The target is the PpiC domain of the chaperone SurA from Aromatoleum aromaticum.

Target sequence: LEQTRARHILIRTSEILNDSEAESRLLGLRERVVNGASFAELAKAHSADLSSAKGGDLGWLSPGDTVPEFERTMNALKPGEVSAPVRSPFGWHLIQVEA

Starting minibinder sequence: SVDEEAARKVVEALRKFKSGELSGKEAFVSIFRVLAAKSILAKEGIAKLKRVVQYLSLEELRTLYEVVDSMKEEPPKVAKKMLEVIEKRIKELQ

Backbone model:
């Protein structure tokens, strides 16, 4: 069975944090990762998802474990690669594939 | 409890759906975000739903079924699993 191990950072949208603001925050975090910051540490500090405590680690993911928008983006990444911000019903995500 | 609070938010979305304030899609998205507030993993959302349905009346469960079933043109794969959970609880209460 083919699975993907990934981390993510979620910024949830709300009445006080809109799509543009959420995307902008993730673009800033992505730039920091590209410049050497730890994705895991940024996830612990910034992610709204339960996986935040594990550095954003979602473990090994099978088809259907996440929403289509997340899954399509994740499946296009090479190991180590960090996505552009991606929108889902939860808000906005930054995704990094581990393996 | 956290699950009881989630159930109240689900019920509120269902009331808005019945009153016409929310469309079926809008109600579904609202409910989906409640169930997935902690984790984006489908299995975690289903586990949350299994706990939340314990706080819903039979009428609320039937309305919830209607909302989830209405998404058949844009069904996430998880929607089928949600219907199974809701239907099981409905049968337990009948």

All structures and binding effects described here are computed predictions, not measurements.

## Candidate 1: R33→I

With R33→I, the binder is predicted to bind about as well as the starting design, which remains the reference. R33, in binder helix 2, hydrogen-bonds to target T13 and the backbones of T13 and P89, whereas isoleucine only grazes P89. The contacts do not explain why losing these bonds costs so little.

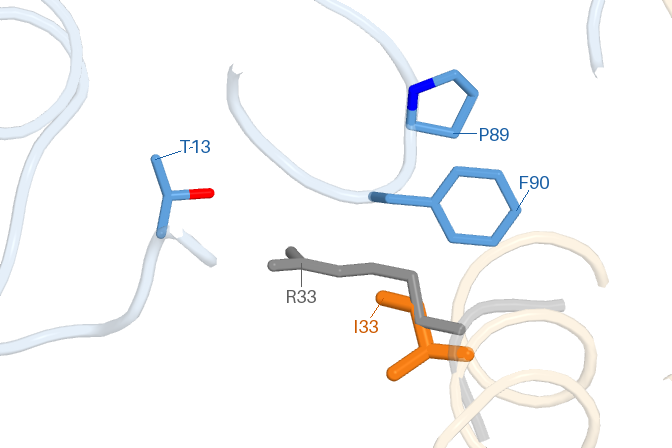
R33→I beside target T13, P89 and F90, with the old side chain in gray, the new one in orange and target residues in blue. Only one of the repeated predictions is pictured each time, with dashes for its possible hydrogen bonds; some don't hold up in repeat predictions, and the text doesn't count them.

## Candidate 2: I40→F

The binder with I40→F is a weaker predicted hit than the reference. Loop residue I40 nestles among target H8, L58, F70, F90 and H93, and its backbone hydrogen-bonds to D49. The variant has no reliable placement, suggesting that a rigid ring fits this pocket less well than a branched aliphatic chain.

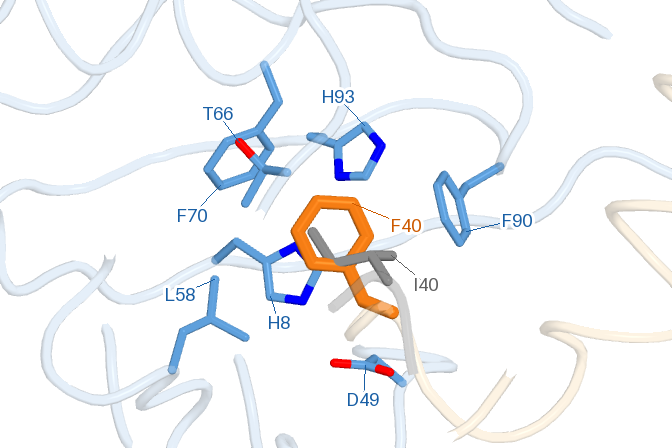
I40→F among target H8, L58, F70, F90 and H93.

## Candidate 3: A42→G

A42→G renders the binder less potent in predicted binding. In helix 3, A42 rests against target D65 and shares a backbone hydrogen bond with it. The variant's binding mode is uncertain, but glycine removes the methyl group and may loosen the helix that positions this bond.

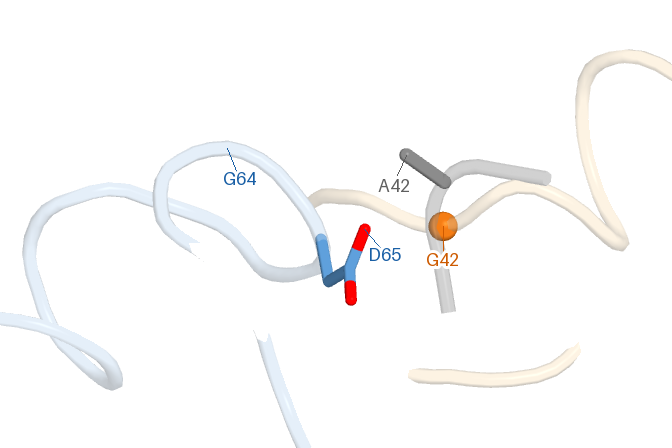
A42→G, overlaid on the reference pose, near target G64 and D65.

## Candidate 4: K38→G

Predicted binding with K38→G worsens. The backbone of loop residue K38 hydrogen-bonds to that of target L50, and no dependable complex emerges for the variant. Glycine can form the same bond, so the cost may lie in a more flexible loop.

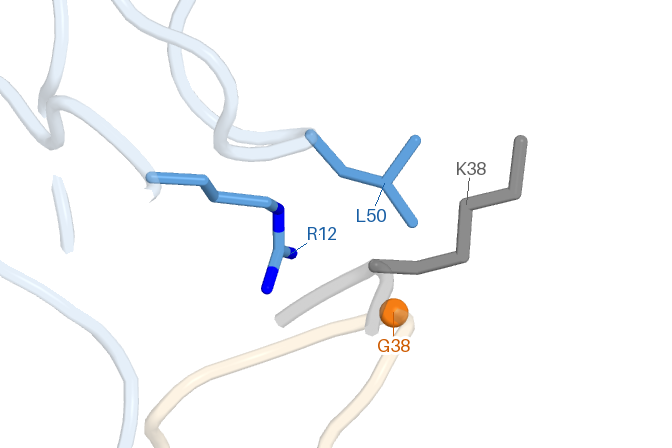
K38→G near target R12 and L50.

## Candidate 5: A37→L

After A37→L, the binder is expected to lose affinity relative to the reference. Loop residue A37 uses its backbone to hydrogen-bond to target R12. The new contacts are unresolved, though leucine's bulk could hinder that close approach.

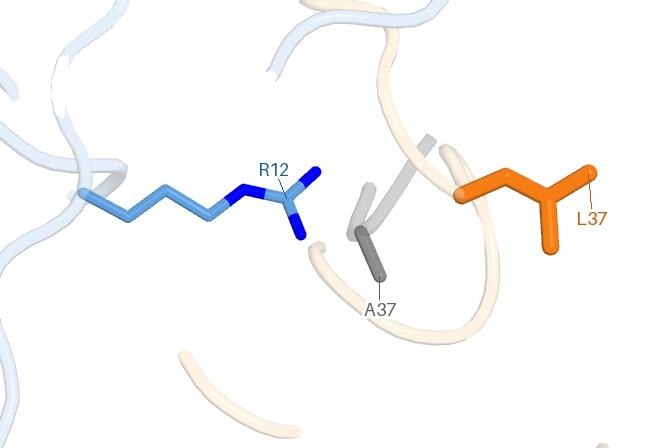
A37→L beside target R12.

## Candidate 6: I40→Y

As for I40→Y, the binder ends up with poorer predicted binding. Isoleucine fills the pocket around target L58, F70 and F90, while the tyrosine variant cannot be placed with certainty. Both aromatic substitutions fare worse, which points to size and shape more than to tyrosine's hydroxyl.

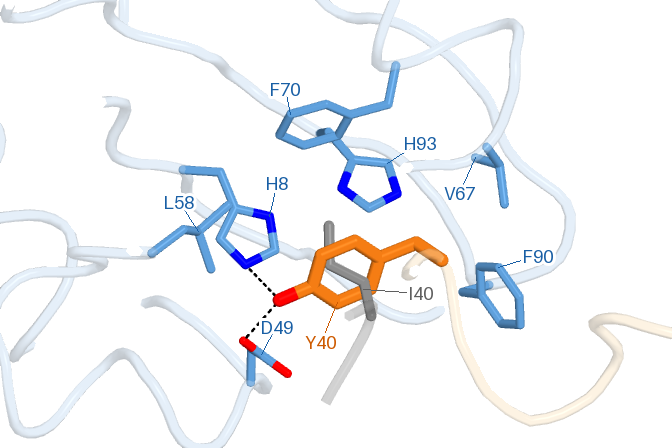
I40→Y among target H8, L58, F70, F90 and H93.

## Candidate 7: F32→N

The binder carrying F32→N is computed to be a weaker hit than the reference. From helix 2, F32 lies against target V67, P89 and F90. The variant has no clear bound arrangement; polar asparagine is probably a poor partner for this nonpolar patch.

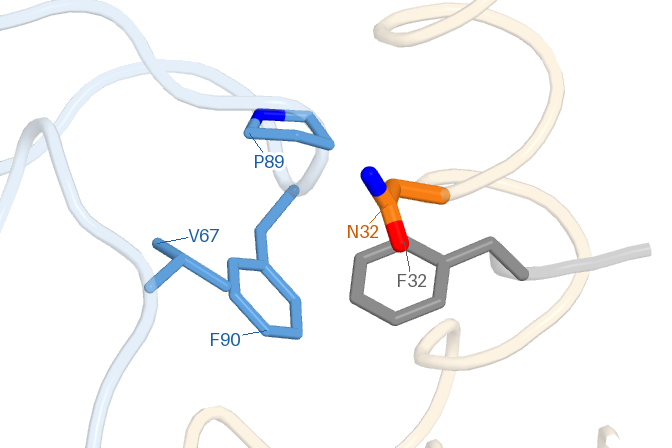
F32→N facing target V67, P89 and F90.

## Candidate 8: A36→V

A36→V is predicted to make the binder less potent at binding the target. A36, in helix 2, touches target F90, and valine's contacts remain undetermined. Valine branches next to the backbone and suits helices less well than alanine, which may disturb the local geometry.

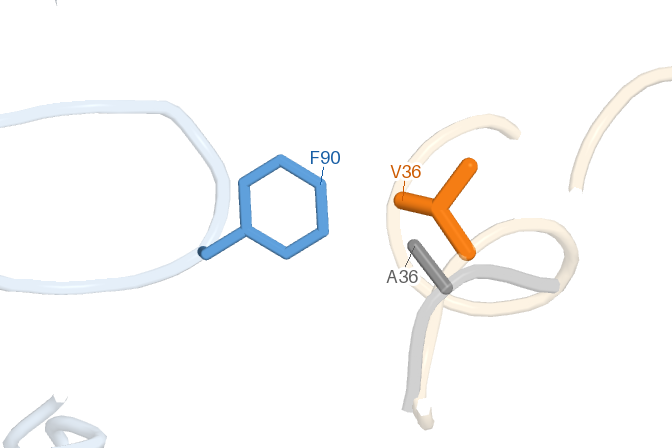
A36→V beside target F90.

## Candidate 9: S39→M

Modelled binding with S39→M weakens. The small loop residue S39 sits against target L50, but the variant yields no trustworthy complex. A long side chain may be hard to accommodate without shifting the loop.

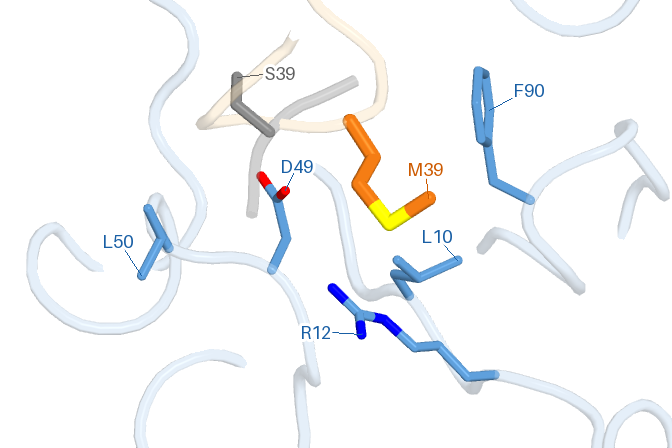
S39→M near target L10, R12, D49, L50 and F90.

## Candidate 10: P75→Y

After P75→Y, the binder shows a predicted gain in affinity over the reference. P75, in a separate binder loop, makes no lasting contact with the target. Tyrosine reaches target P68, E69 and P89 and hydrogen-bonds to E69. Aromatic rings pair well with prolines, and a hydroxyl suits a carboxylate, so the gain plausibly comes from this added patch. The new reference carries Y75.

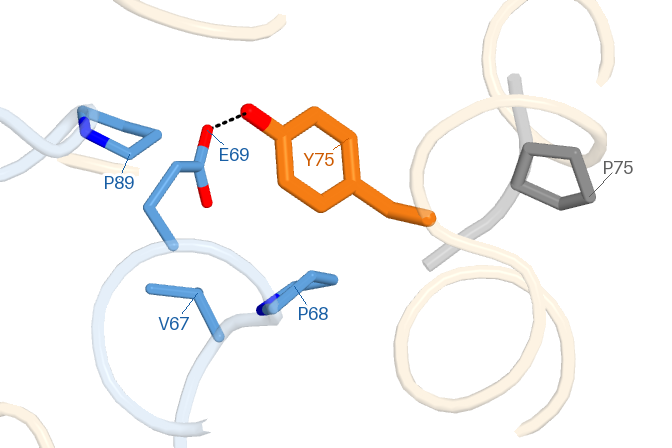
P75→Y beside target V67, P68, E69 and P89.

## Candidate 11: L41→F

With L41→F, the binder ends up binding far worse in the prediction. Loop residue L41 leans on target L58, whereas the variant finds no convincing placement. The broader, stiffer ring may crowd this contact and unseat the binder's neighbouring I40.

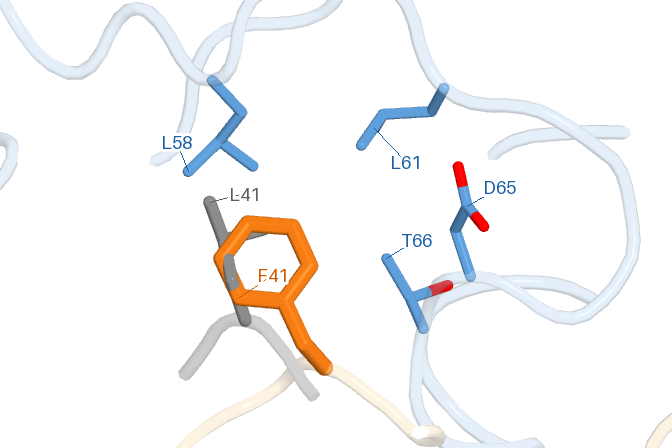
L41→F near target L58, L61, D65 and T66.

## Candidate 12: A36→F

The binder with A36→F is a stronger predicted hit than the reference. Both residues touch target F90 and hydrogen-bond to R12 through the backbone. Elsewhere, binder K77 gains contact with target G64, while binder I40 loses its packing against target D49. Phenylalanine may offer F90 more surface, and its success suggests that valine's difficulty is branching rather than size. F36 joins Y75 in the reference.

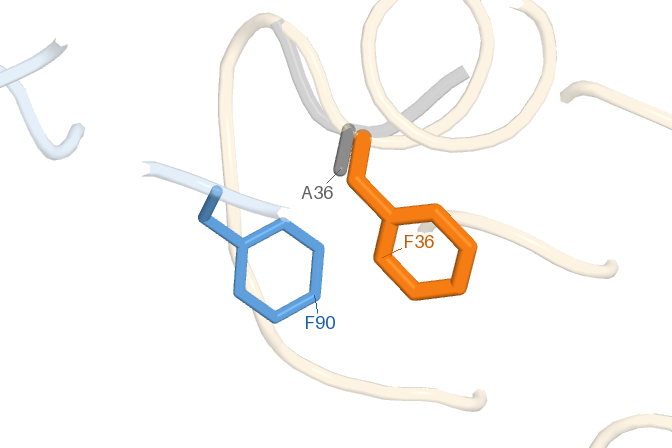
A36→F beside target F90.

## Candidate 13: F32→L

F32→L renders the binder far more potent in modelled binding. Leucine keeps the contact with target P89 but gives up those with V67 and F90. Meanwhile, binder R33 comes to rest on target F90, and binder I40 regains its packing against target D49.

A smaller side chain may let the surrounding interface settle, provided it stays nonpolar, as the asparagine result suggests. The effect is seen only with F36 and Y75 present and could depend on them. L32 is carried forward with both.

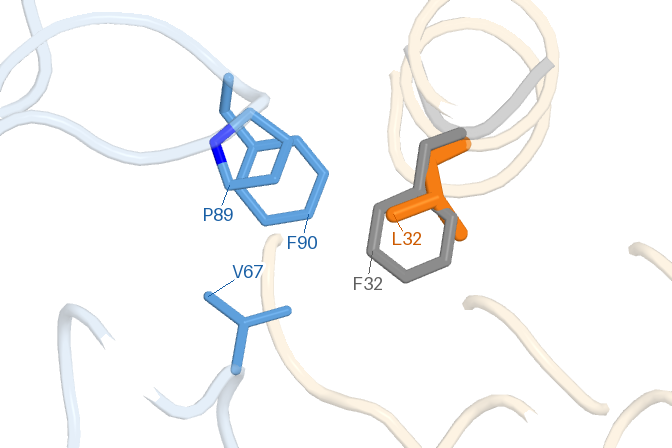
F32→L facing target V67, P89 and F90.

## Candidate 14: R33→Y

Predicted binding with R33→Y worsens sharply. Tyrosine lies against target R12 and F90 and retains the hydrogen bond to the T13 backbone, but loses arginine's other bonds to T13 and the P89 backbone. Binder I40 also stops packing against target D49. Since isoleucine is tolerated in the starting design without these bonds, a poorly fitting ring may matter more than their loss.

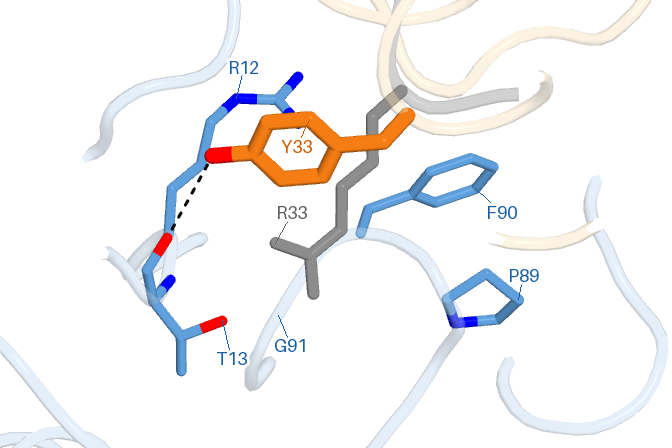
R33→Y among target R12, T13, P89, F90 and G91.

## Candidate 15: K38→G

After K38→G, now made in the reference carrying L32, F36 and Y75, the binder again shows a predicted loss in affinity. The backbone hydrogen bond to target L50 survives, but packing between binder I40 and target D49 is lost. This fits the idea that glycine loosens the loop, with consequences for nearby residues.

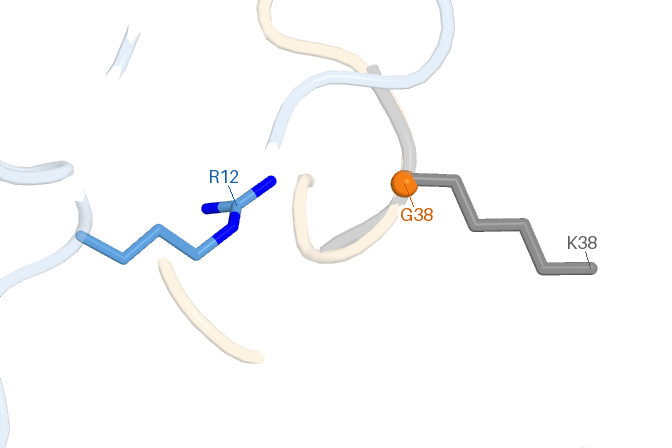
K38→G near target R12.

## Candidate 16: S39→R

As for S39→R, the binder is expected to end up binding worse. In this reference, S39 only brushes target R12, D49 and L50, whereas arginine presses against D49, L50 and S51. However, binder F36 loses its backbone bond to target R12, and binder I40 loses packing against target D49 and L58. The long side chain appears to gain contacts at the expense of more valuable ones.

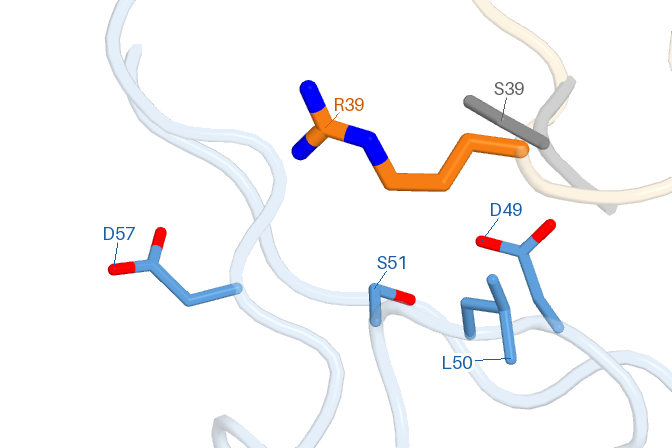
S39→R near target D49, L50, S51 and D57.

## Candidate 17: F36→Q

The binder with F36→Q is predicted to be a hit comparable to the reference, which keeps F36. Glutamine preserves the contact with target F90 and the backbone bond to R12, and binder L32 now also touches F90. An aromatic ring thus seems unnecessary here; a sizeable side chain without branching next to the backbone may suffice.

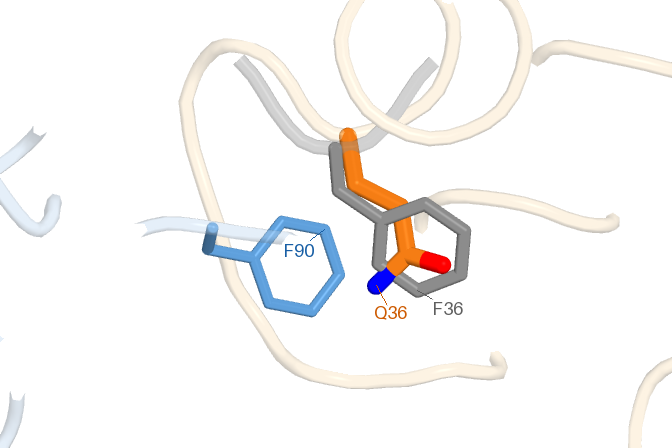
F36→Q beside target F90.

## What the predictions favor

The best design overall is candidate 13, which combines P75→Y, A36→F and F32→L. It is predicted to bind far better than the starting design, and its interface is modelled with confidence.

Final sequence: SVDEEAARKVVEALRKFKSGELSGKEAFVSILRVLFAKSILAKEGIAKLKRVVQYLSLEELRTLYEVVDSMKEEYPKVAKKMLEVIEKRIKELQ

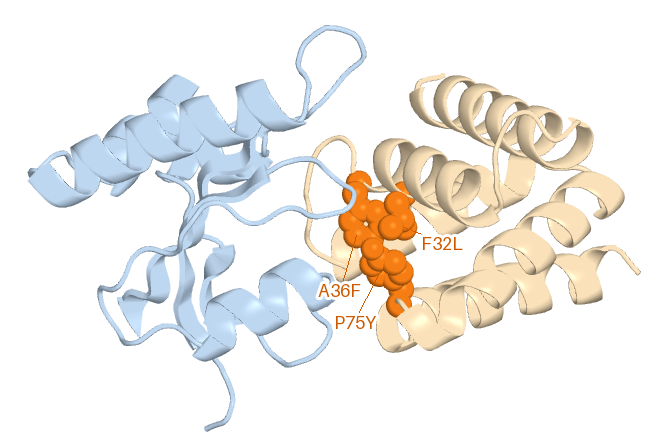
The whole final complex, with the target in pale blue, the binder in pale orange and the side chains that differ from the start as orange spheres.

The predictions favor a binder loop that seats I40 among target H8, L58, F70, F90 and H93, with binder L41 alongside on target L58. Both positions do better with these branched aliphatic chains than with the aromatic rings tried. Backbone hydrogen bonds from binder A37, K38, I40 and A42 fasten this stretch to target R12, L50, D49 and D65, respectively. Small residues are preferred at binder positions 37 and 39, and glycine is best avoided at 38 and 42.

Binder helix 2 covers target P89 and F90. Position 32 favors a medium-sized nonpolar residue, leucine, while asparagine fares poorly. Position 36 accepts phenylalanine or glutamine, but valine is disfavored. At position 33, arginine supplies hydrogen bonds, isoleucine matches it in the starting design, and tyrosine is to be avoided.

At binder position 75, the predictions favor tyrosine, which extends the interface over target V67, P68, E69 and P89 and hydrogen-bonds to E69. Overall, added bulk is favored where it reaches unused target surface, and disfavored within the loop that presents I40.